An antibody against the antitoxin EndoAI, swap by swap

The surface this antibody covers lies toward the C-terminal end of its target: short helices and loops with exposed acidic side chains, a few alanines and several tyrosines. The target is a CopG family transcriptional regulator from Bacillota, the antitoxin EndoAI, and the sequence may be just one domain of it.

Target: MVTLEQKLQQEVIGSCEIAEKEYGCNMTRFLETINRFGIVRTAQEIFRKGRTSDCFNKLVEARVLELTMEATIVKAQYAELFTDEEVNYCYDLLCEKGYY

Starting antibody Fv: VH: EVQLQESGPSLVKPSQTLSLTCSVTGDDIIYSVVSWIRKFPGNKLEYMGYIKGDGNTFYHPSLKSRISITRDTSKNQYYLQLNSVTTEDTATYYCARGIYPYWGQGTSVTVSS VL: DIVLTQSPATLSVTPGDSVSLSCRASQSVRTRLHWYQQKSHESPRLLIKYASRLISGIPSRFSGSGSGTDFTLSINSVETEDFGMYFCQQLFQPPLTFGGGTKLEIK

Structure prediction before any mutation:
């Protein structure tokens, strides 16, 4: 049985693989951190530091923000894994970049 | 500064297709969501749908069989097509850049025989 | 669809009064709830995002509160330019929906 966190992690990892193969992103450190600490803890550390996930700006330029961790986390099905502040941080960032 | 302007016919006959254009100036729309919203007589707002920066669309379920939202990014233009209109589609139609910050002026459309 | 129910439908007040407008969601939208003002012959204007964050340039007499299903827009000491329609909007899940609106009018 796949937990909600595991579903989120699988989706983010899949998007990272596409980003590496199709857009030249280096996701190695991000993926290693996810493997070691899980997606939720990894994301929360990024949010705490006020940063974006690896390759975010390149994916903005390539018009494929759906491949970012931030765009995945804001989906309604995953929002309960995070606080409102954390989800709204991602949502507002995506709106600033025109994804929303 | 971003400006949006809706254009199209103000009168459409029942069973015809309503076609509207949203022209966006003052911004680079490469990553912009553009939405279509309508306001019925009596002030009810309906979010009709949107097209995202990646080209994917989302439509209100009640309209899904007859709505199409498309774009031409080389012209900074966005299009609404609503098929098989009835008098119940009479409304003021707005386009908006982003899902909340920048609305056009609106264009009034009456569906009448 | 997430239904947003705004009450009252009409609120008649004298300038200087303080008022509260209600928006109730049919299911939790957490804090992804925005408030708009629409005056006659104008497009809607965003007042508050994420239930409580006041938009730059909007007077401080406007404030928002709530989470989940119950939300409030408050106007402290209504001014004559505040009369018009007020809408809430949820952005938690598609289809995105609006409330039916509250008309704020002069007594």
């Amino acid at each position: 049985m796949v937990t909600l966190e595991q579903k989120l992690q699988q989706e983010v990892i899949g998007s990272c693989e596409i980003a590496e193969k199709e857009y030249g992103c280096n996701m190695t450190r991000f993926l290693e951190t996810i493997n070691r600490f899980g997606i939720v803890r990894t994301a929360q550390e990024i949010f705490r530091k006020g940063r974006t996930s690896d390759c975010f700006n390149k994916l903005v330029e390539a018009r494929v923000l759906e491949l970012t961790m931030e765009a995945t986390i804001v989906k309604a099905q995953y929002a309960e894994l995070f606080t409102d502040e954390e989800v709204n941080y991602c949502y507002d960032l995506l709106c600033e970049k025109g994804y929303y | 500064e971003v400006q949006l302007q809706e254009s199209g016919p103000s009168l459409v006959k029942p069973s015809q297709t309503l076609s509207l254009t949203c022209s966006v100036t003052g911004d680079d729309i490469i990553y912009s969501v553009v939405s279509w919203i309508r306001k019925f007589p009596g002030n009810k707002l309906e979010y009709m749908g949107y097209i995202k920066g990646d080209g994917n669309t989302f439509y209100h379920p009640s309209l899904k069989s007859r709505i199409s939202i498309t774009r031409d990014t080389s012209k900074n233009q966005y299009y609404l097509q609503l098929n098989s209109v009835t008098t119940e589609d009479t409304a003021t139609y707005y386009c908006a850049r982003g899902i909340y910050p920048y609305w056009g002026q609106g264009t009034s459309v009456t569906v009448s025989s | 669809d997430i239904v947003l129910t705004q009450s009252p439908a009409t609120l008649s007040v004298t300038p200087g009064d303080s008022v509260s407008l209600s928006c109730r969601a049919s299911q939790s939208v957490r804090t992804r709830l925005h408030w708009y003002q629409q005056k006659s012959h104008e497009s809607p204007r965003l007042l508050i995002k994420y239930a409580s964050r006041l938009i730059s340039g909007i007077p401080s007499r406007f404030s928002g509160s709530g989470s989940g299903t119950d939300f409030t827009l408050s106007i402290n000491s209504v001014e004559t330019e505040d009369f018009g329609m007020y809408f809430c909007q949820q952005l938690f899940q598609p289809p995105l929906t609006f409330g039916g609106g509250t008309k704020l009018e002069i007594k």

Plausible as they may look, all structures and binding effects here are computed, not measured. Antibody residues carry HC or LC, for heavy or light chain, and unlabelled residues are the target's. Numbering runs sequentially along each chain.

At the start, the HC lies against Arg63 and the target's tail, Gly98 to Tyr100. The LC covers the stretch from Val74 to Asp92. Each candidate is built on the best design so far, the incumbent, and compared with it.

The first candidate, HC I99L + LC R53A, is predicted to be detrimental. HC Ile99, in CDR-H3, rests against both Tyr91 and Tyr100, whereas leucine, branching farther from the backbone, keeps only Tyr100. Alanine also removes the salt bridge from LC Arg53 to Asp92. Either loss could be responsible.

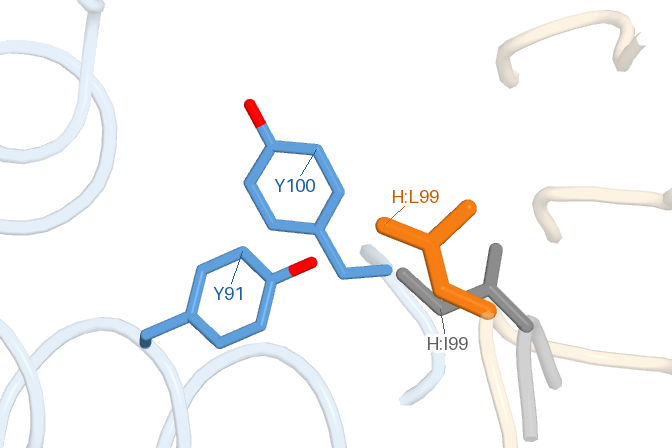
HC I99L beside Tyr91 and Tyr100, with the old side chain gray, the new one orange and target residues blue. The close-ups each come from a single predicted structure, whose polar contacts are dashed; a bond that most other predictions lack is treated as absent in the text.

The LC R30H + LC R53T variant's modelled binding falls far short of the incumbent's. LC Arg30, in CDR-L1, pairs with Asp84 and hydrogen-bonds to the backbone of Ala79 and Phe82. Histidine is shorter and mostly neutral, and threonine cannot replace the salt bridge to Asp92. With both arginines gone, the antibody has no reliable placement.

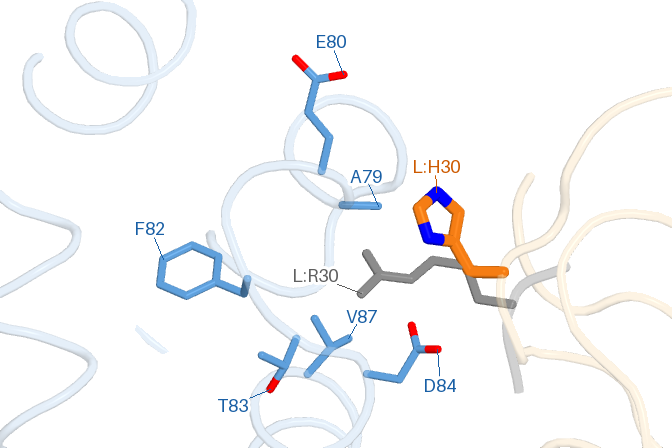
LC R30H near Ala79, Phe82 and Asp84.

For HC Y50R + LC R32N + LC F92Y, predicted binding is much lower. HC Tyr50 only grazes Tyr100, and LC Phe92 has no lasting contact yet, but LC Arg32 lies against Tyr91 and hydrogen-bonds to the Val74 backbone. Asparagine's shorter reach is a natural suspect, though three swaps and an uncertain complex leave the cause open.

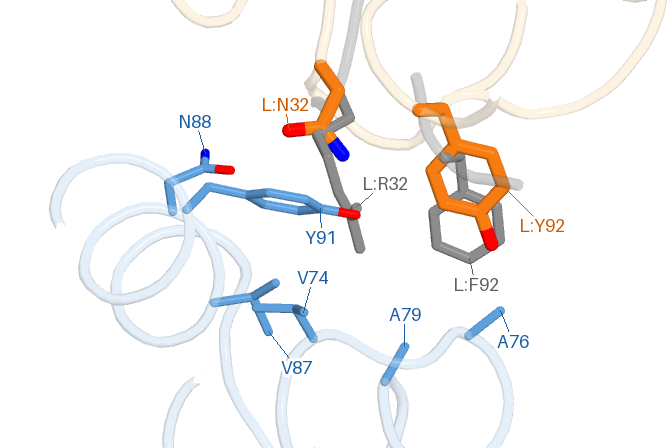
LC R32N and LC F92Y near Val74, Ala79 and Tyr91.

HC Y31M + HC K52W earns a strongly detrimental prediction. HC Tyr31 hydrogen-bonds to the Val60 backbone and leans on Arg63, while HC Lys52 lies along Tyr99 and hydrogen-bonds to it. Methionine has no hydroxyl, and tryptophan puts a rigid ring where a flexible, charged chain was. No convincing arrangement emerges to tell their effects apart.

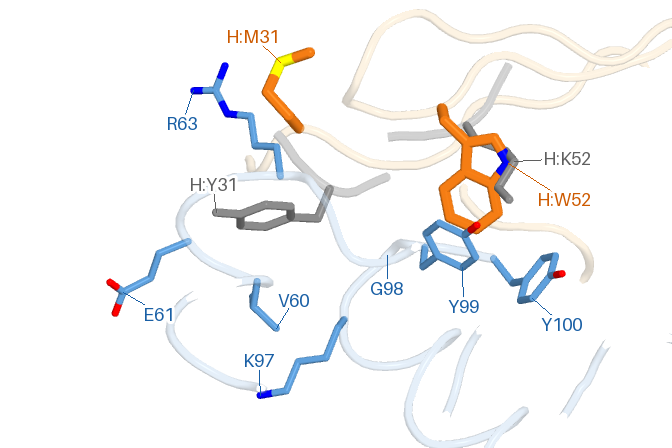
HC K52W and HC Y31M, laid onto the earlier design's pose, near Val60, Arg63 and Tyr99.

The LC R30N variant is predicted to underperform the incumbent badly. This swap alone leaves the complex unresolved. Asparagine can donate hydrogen bonds, but it probably lacks the length and charge to engage Asp84 and the Ala79 and Phe82 backbone together.

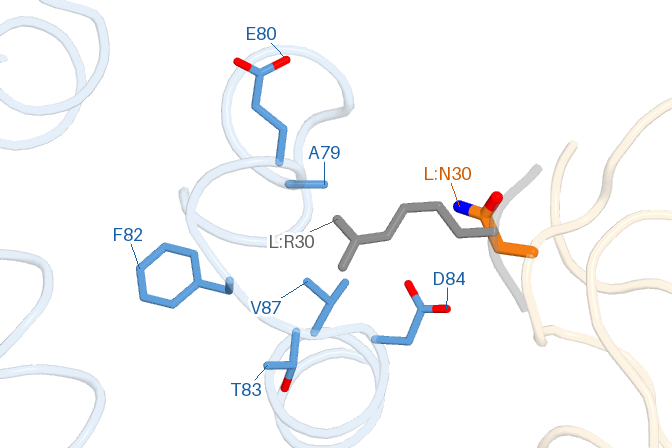
LC R30N near Ala79, Phe82 and Asp84.

For HC I30W, computed binding is about steady. Tryptophan sits against Arg63 just as isoleucine does, and LC Leu91 picks up a contact with Tyr91 elsewhere. This CDR-H1 position seems to have room for bulk without rewarding it, and the isoleucine stays.

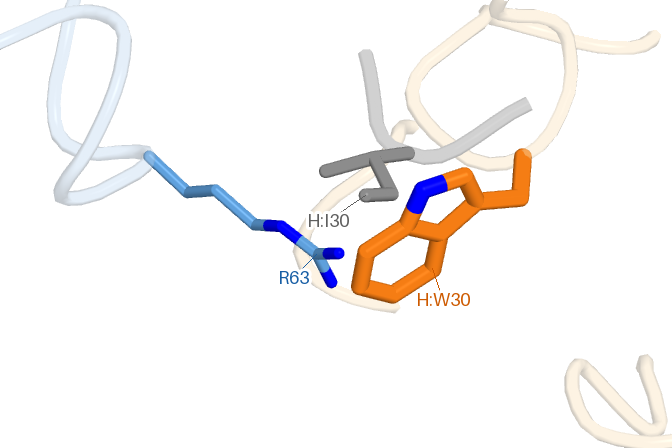
HC I30W beside Arg63, with the old binder laid onto the new pose.

HC Y31N + HC D54S comes out as beneficial in the prediction. Asparagine gives up the hydrogen bond to Val60 but still touches Arg63. In CDR-H2, HC Asp54 holds a negative charge close to Glu66, and serine removes it while settling against Arg63. Relief of that repulsion is a likely explanation, though neither swap is tested alone. LC Arg30 and LC Phe92 also gain contact with Ala79. This becomes the incumbent.

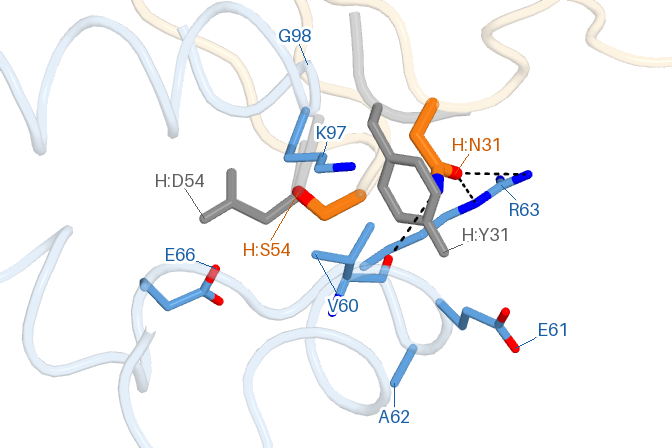
HC Y31N and HC D54S near Val60, Arg63 and Glu66.

The HC G98D variant's predicted binding trails the incumbent's by a wide margin, with no dependable pose. HC Gly98 only brushes Tyr100, so lost contacts explain little. Aspartate may crowd the target's tail or disturb a CDR-H3 shape that needs glycine's flexibility.

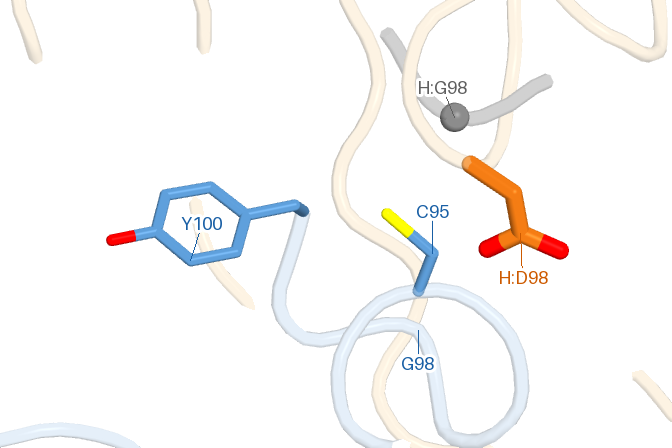
HC G98D near Cys95, Gly98 and Tyr100.

For LC F92S, modelled binding is far lower. The CDR-L3 phenylalanine now covers Ala76 and Ala79, a small nonpolar patch on which serine gets no hold. The antibody shifts, LC Arg32 loses Val74, and both a hydrogen bond from LC Tyr50 and the LC Arg53 salt bridge to Asp92 disappear. The ring apparently helps position polar contacts well beyond its own.

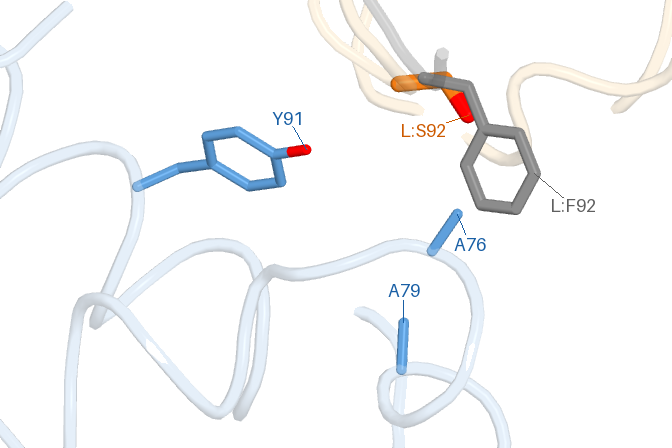
LC F92S near Ala76, Ala79 and Tyr91.

The computed verdict on HC K52R + HC N56S + HC F58G is beneficial. Arginine lies along Tyr99 as lysine did, but its hydrogen bond goes to that residue's backbone, a good partner for a guanidinium group. HC Asn56 only skims Glu66 and serine has no steady contact, nor does either residue at HC 58. HC Tyr100 loses a hydrogen bond to Asp92. The arginine is a plausible contributor, but the credit is shared, and all three swaps carry forward.

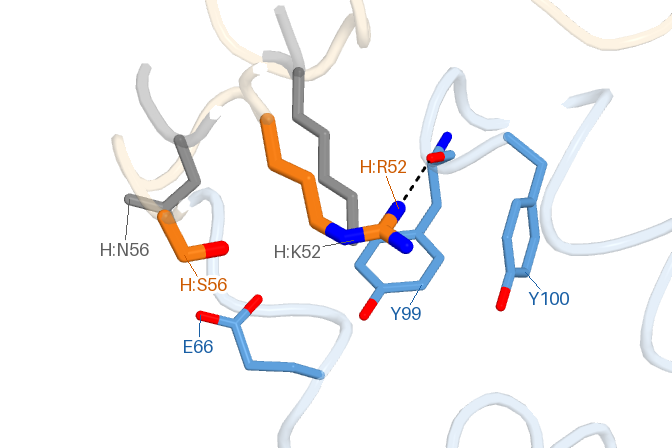
HC K52R and HC N56S near Glu66, Tyr99 and Tyr100.

The HC G98Y + LC R32Y + LC L91I variant is expected to bind far less well than the incumbent. One tyrosine adds bulk where glycine sits by Tyr100, another replaces the arginine that reaches Val74, and isoleucine reshapes a contact with Tyr91. The complex is too uncertain to say which matters most.

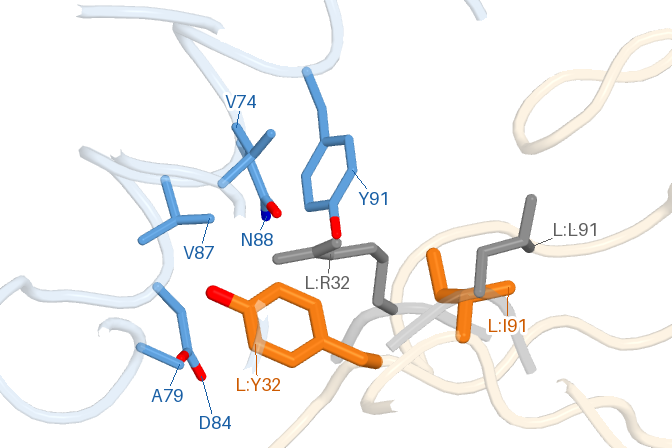
LC R32Y and LC L91I near Val74 and Tyr91.

For HC G98D + LC R30P, predicted binding is sharply lower, again without a trustworthy pose. Proline offers neither a charge for Asp84 nor donors for the Ala79 and Phe82 backbone. Still, the aspartate was damaging alone, so proline's share is unknown.

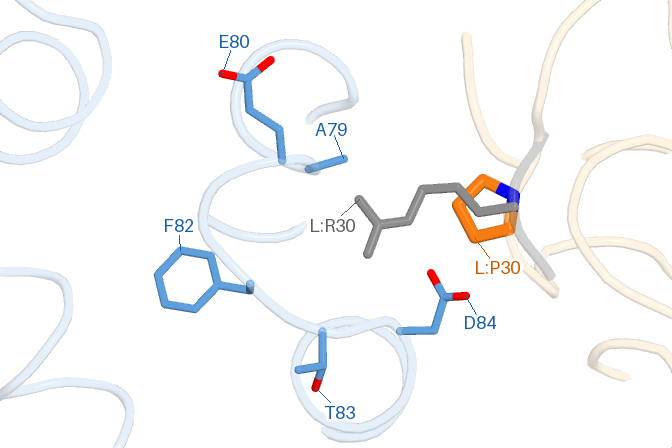
LC R30P, laid onto the earlier design's pose, near Ala79, Phe82 and Asp84.

HC G53P is predicted to be beneficial. Glycine hardly reaches Arg63, while the proline ring nestles against it and HC Asn31 eases away. Proline adds nonpolar surface and may also stiffen CDR-H2 in a useful shape. This candidate is the new incumbent.

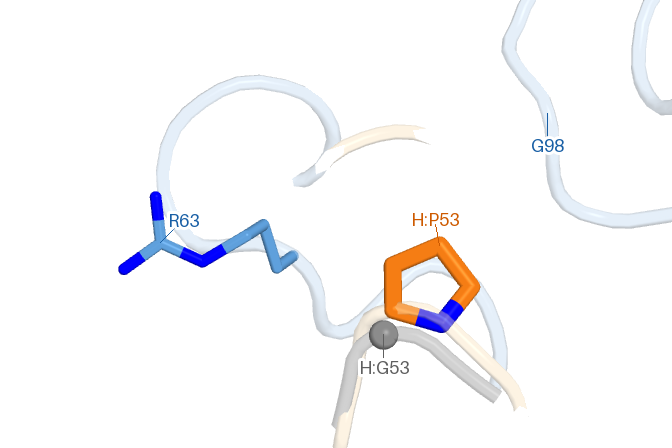
HC G53P near Arg63 and Gly98.

On this background, the HC G98D variant's modelled binding lags far behind the incumbent's. Aspartate merely grazes Gly98 and Tyr100, and its neighbour HC Ile99 loses contact with Tyr100. LC Gln93 gains a contact with Ala76, evidently too little to compensate. The swap seems to act by unsettling the residue next door.

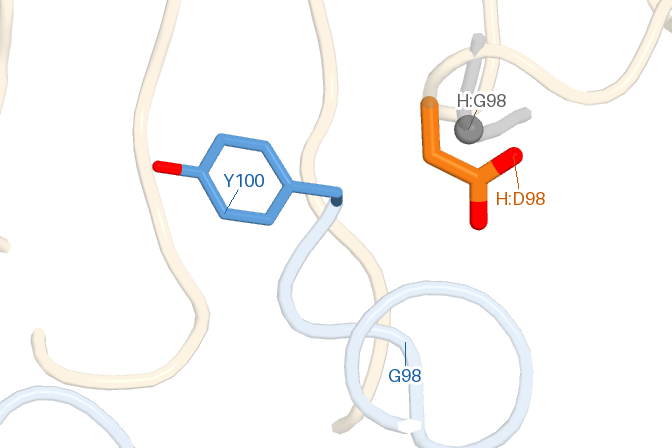
HC G98D near Gly98 and Tyr100.

For HC G98D + HC I99L + HC P101R, computed binding is much lower. Aspartate makes only glancing contacts, leucine meets Tyr91 and Cys95 but misses Tyr100, and arginine, like the proline before it, finds no steady partner. HC Pro53 gains Gly98, but hydrogen bonds from HC Ser54 to Glu66 and from LC Tyr50 to the Asp92 backbone are lost. The extra swaps do not rescue the aspartate.

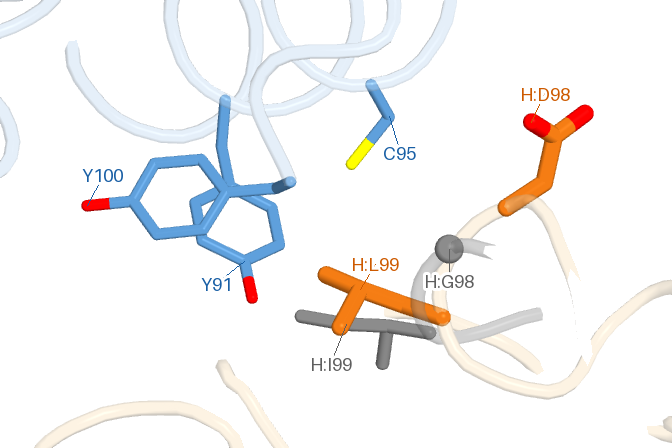
HC I99L and HC G98D near Tyr91, Cys95 and Tyr100.

LC R30S is judged strongly detrimental in the prediction, and the antibody finds no definite seat. A short, neutral hydroxyl presumably cannot span the gap that arginine bridges to Ala79, Phe82 and Asp84.

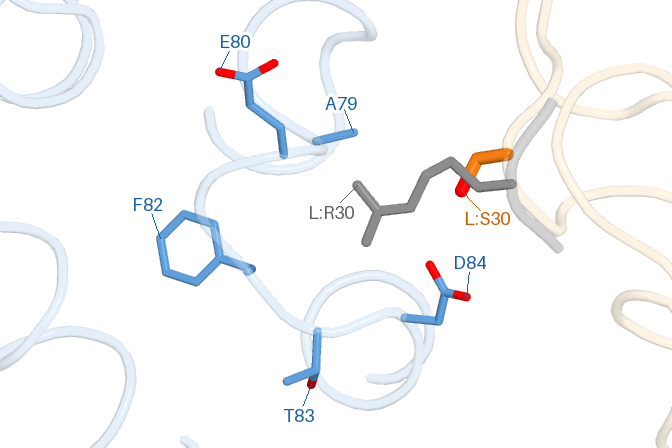
LC R30S near Ala79, Phe82 and Asp84.

The HC N31Y + LC L91F variant's predicted binding falls below the incumbent's. The restored tyrosine presses on Arg63, which asparagine now scarcely touches, but does not recover its bond to Val60. Phenylalanine keeps leucine's contact with Tyr91 and adds a hydrogen bond through its own backbone. These contacts look like gains and do not explain the decline.

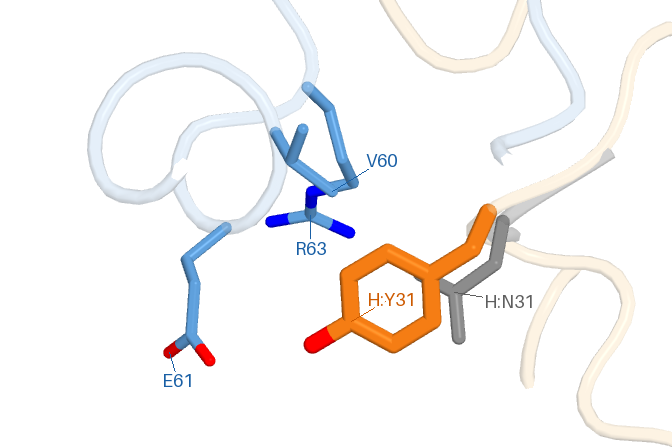
HC N31Y near Val60, Glu61 and Arg63.

For LC R30T, modelled binding is far lower, with no credible complex. Like asparagine and serine, threonine is polar but short and uncharged, which suggests that the site around Asp84 needs reach, positive charge or both.

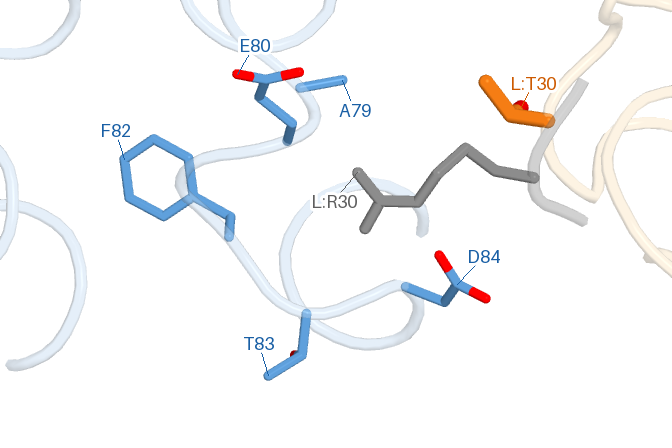
LC R30T near Ala79, Phe82 and Asp84.

The best design overall is the HC G53P candidate, carrying HC Y31N + K52R + G53P + D54S + N56S + F58G with an unchanged LC. It is predicted to bind far better than the start, and its modelled interface is confident.

Final design: VH: EVQLQESGPSLVKPSQTLSLTCSVTGDDIINSVVSWIRKFPGNKLEYMGYIRPSGSTGYHPSLKSRISITRDTSKNQYYLQLNSVTTEDTATYYCARGIYPYWGQGTSVTVSS VL: DIVLTQSPATLSVTPGDSVSLSCRASQSVRTRLHWYQQKSHESPRLLIKYASRLISGIPSRFSGSGSGTDFTLSINSVETEDFGMYFCQQLFQPPLTFGGGTKLEIK

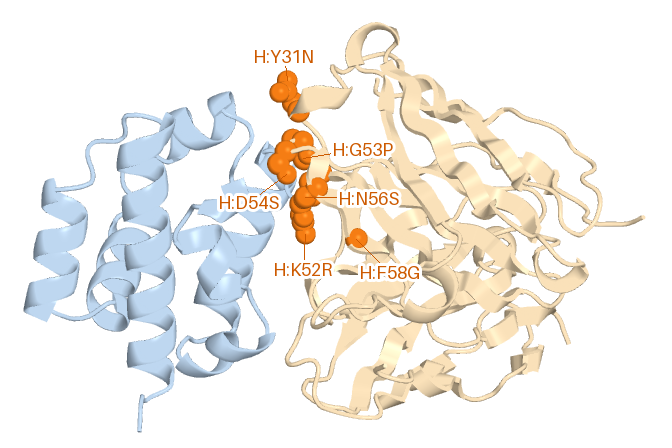
The whole final complex, with the target pale blue, the binder pale orange and side chains that differ from the start as orange spheres.

The predictions favor an LC that meets this target's acidic helices with long, positive side chains: LC Arg30 at Asp84 above all, and LC Lys49 and LC Arg53 at Asp92. They favor an aromatic ring at LC 92 over Ala76 and Ala79. LC Thr31, LC Arg32 and LC Tyr50 complete the contacts around Asn88 and Tyr91, though none is tested alone.

On the HC, the preferred design uses HC Val33 and HC Arg52 to hold the tail at Tyr99, and HC Ile99 to span Tyr91 and Tyr100, with glycine kept at HC 98. HC Pro53 rests on Arg63, and the small, neutral HC Ser54 and HC Ser56 both end up hydrogen-bonded to Glu66. The predictions argue against short neutral residues at LC 30, serine at LC 92, aspartate at HC 98 and, more tentatively, a negative charge facing Glu66.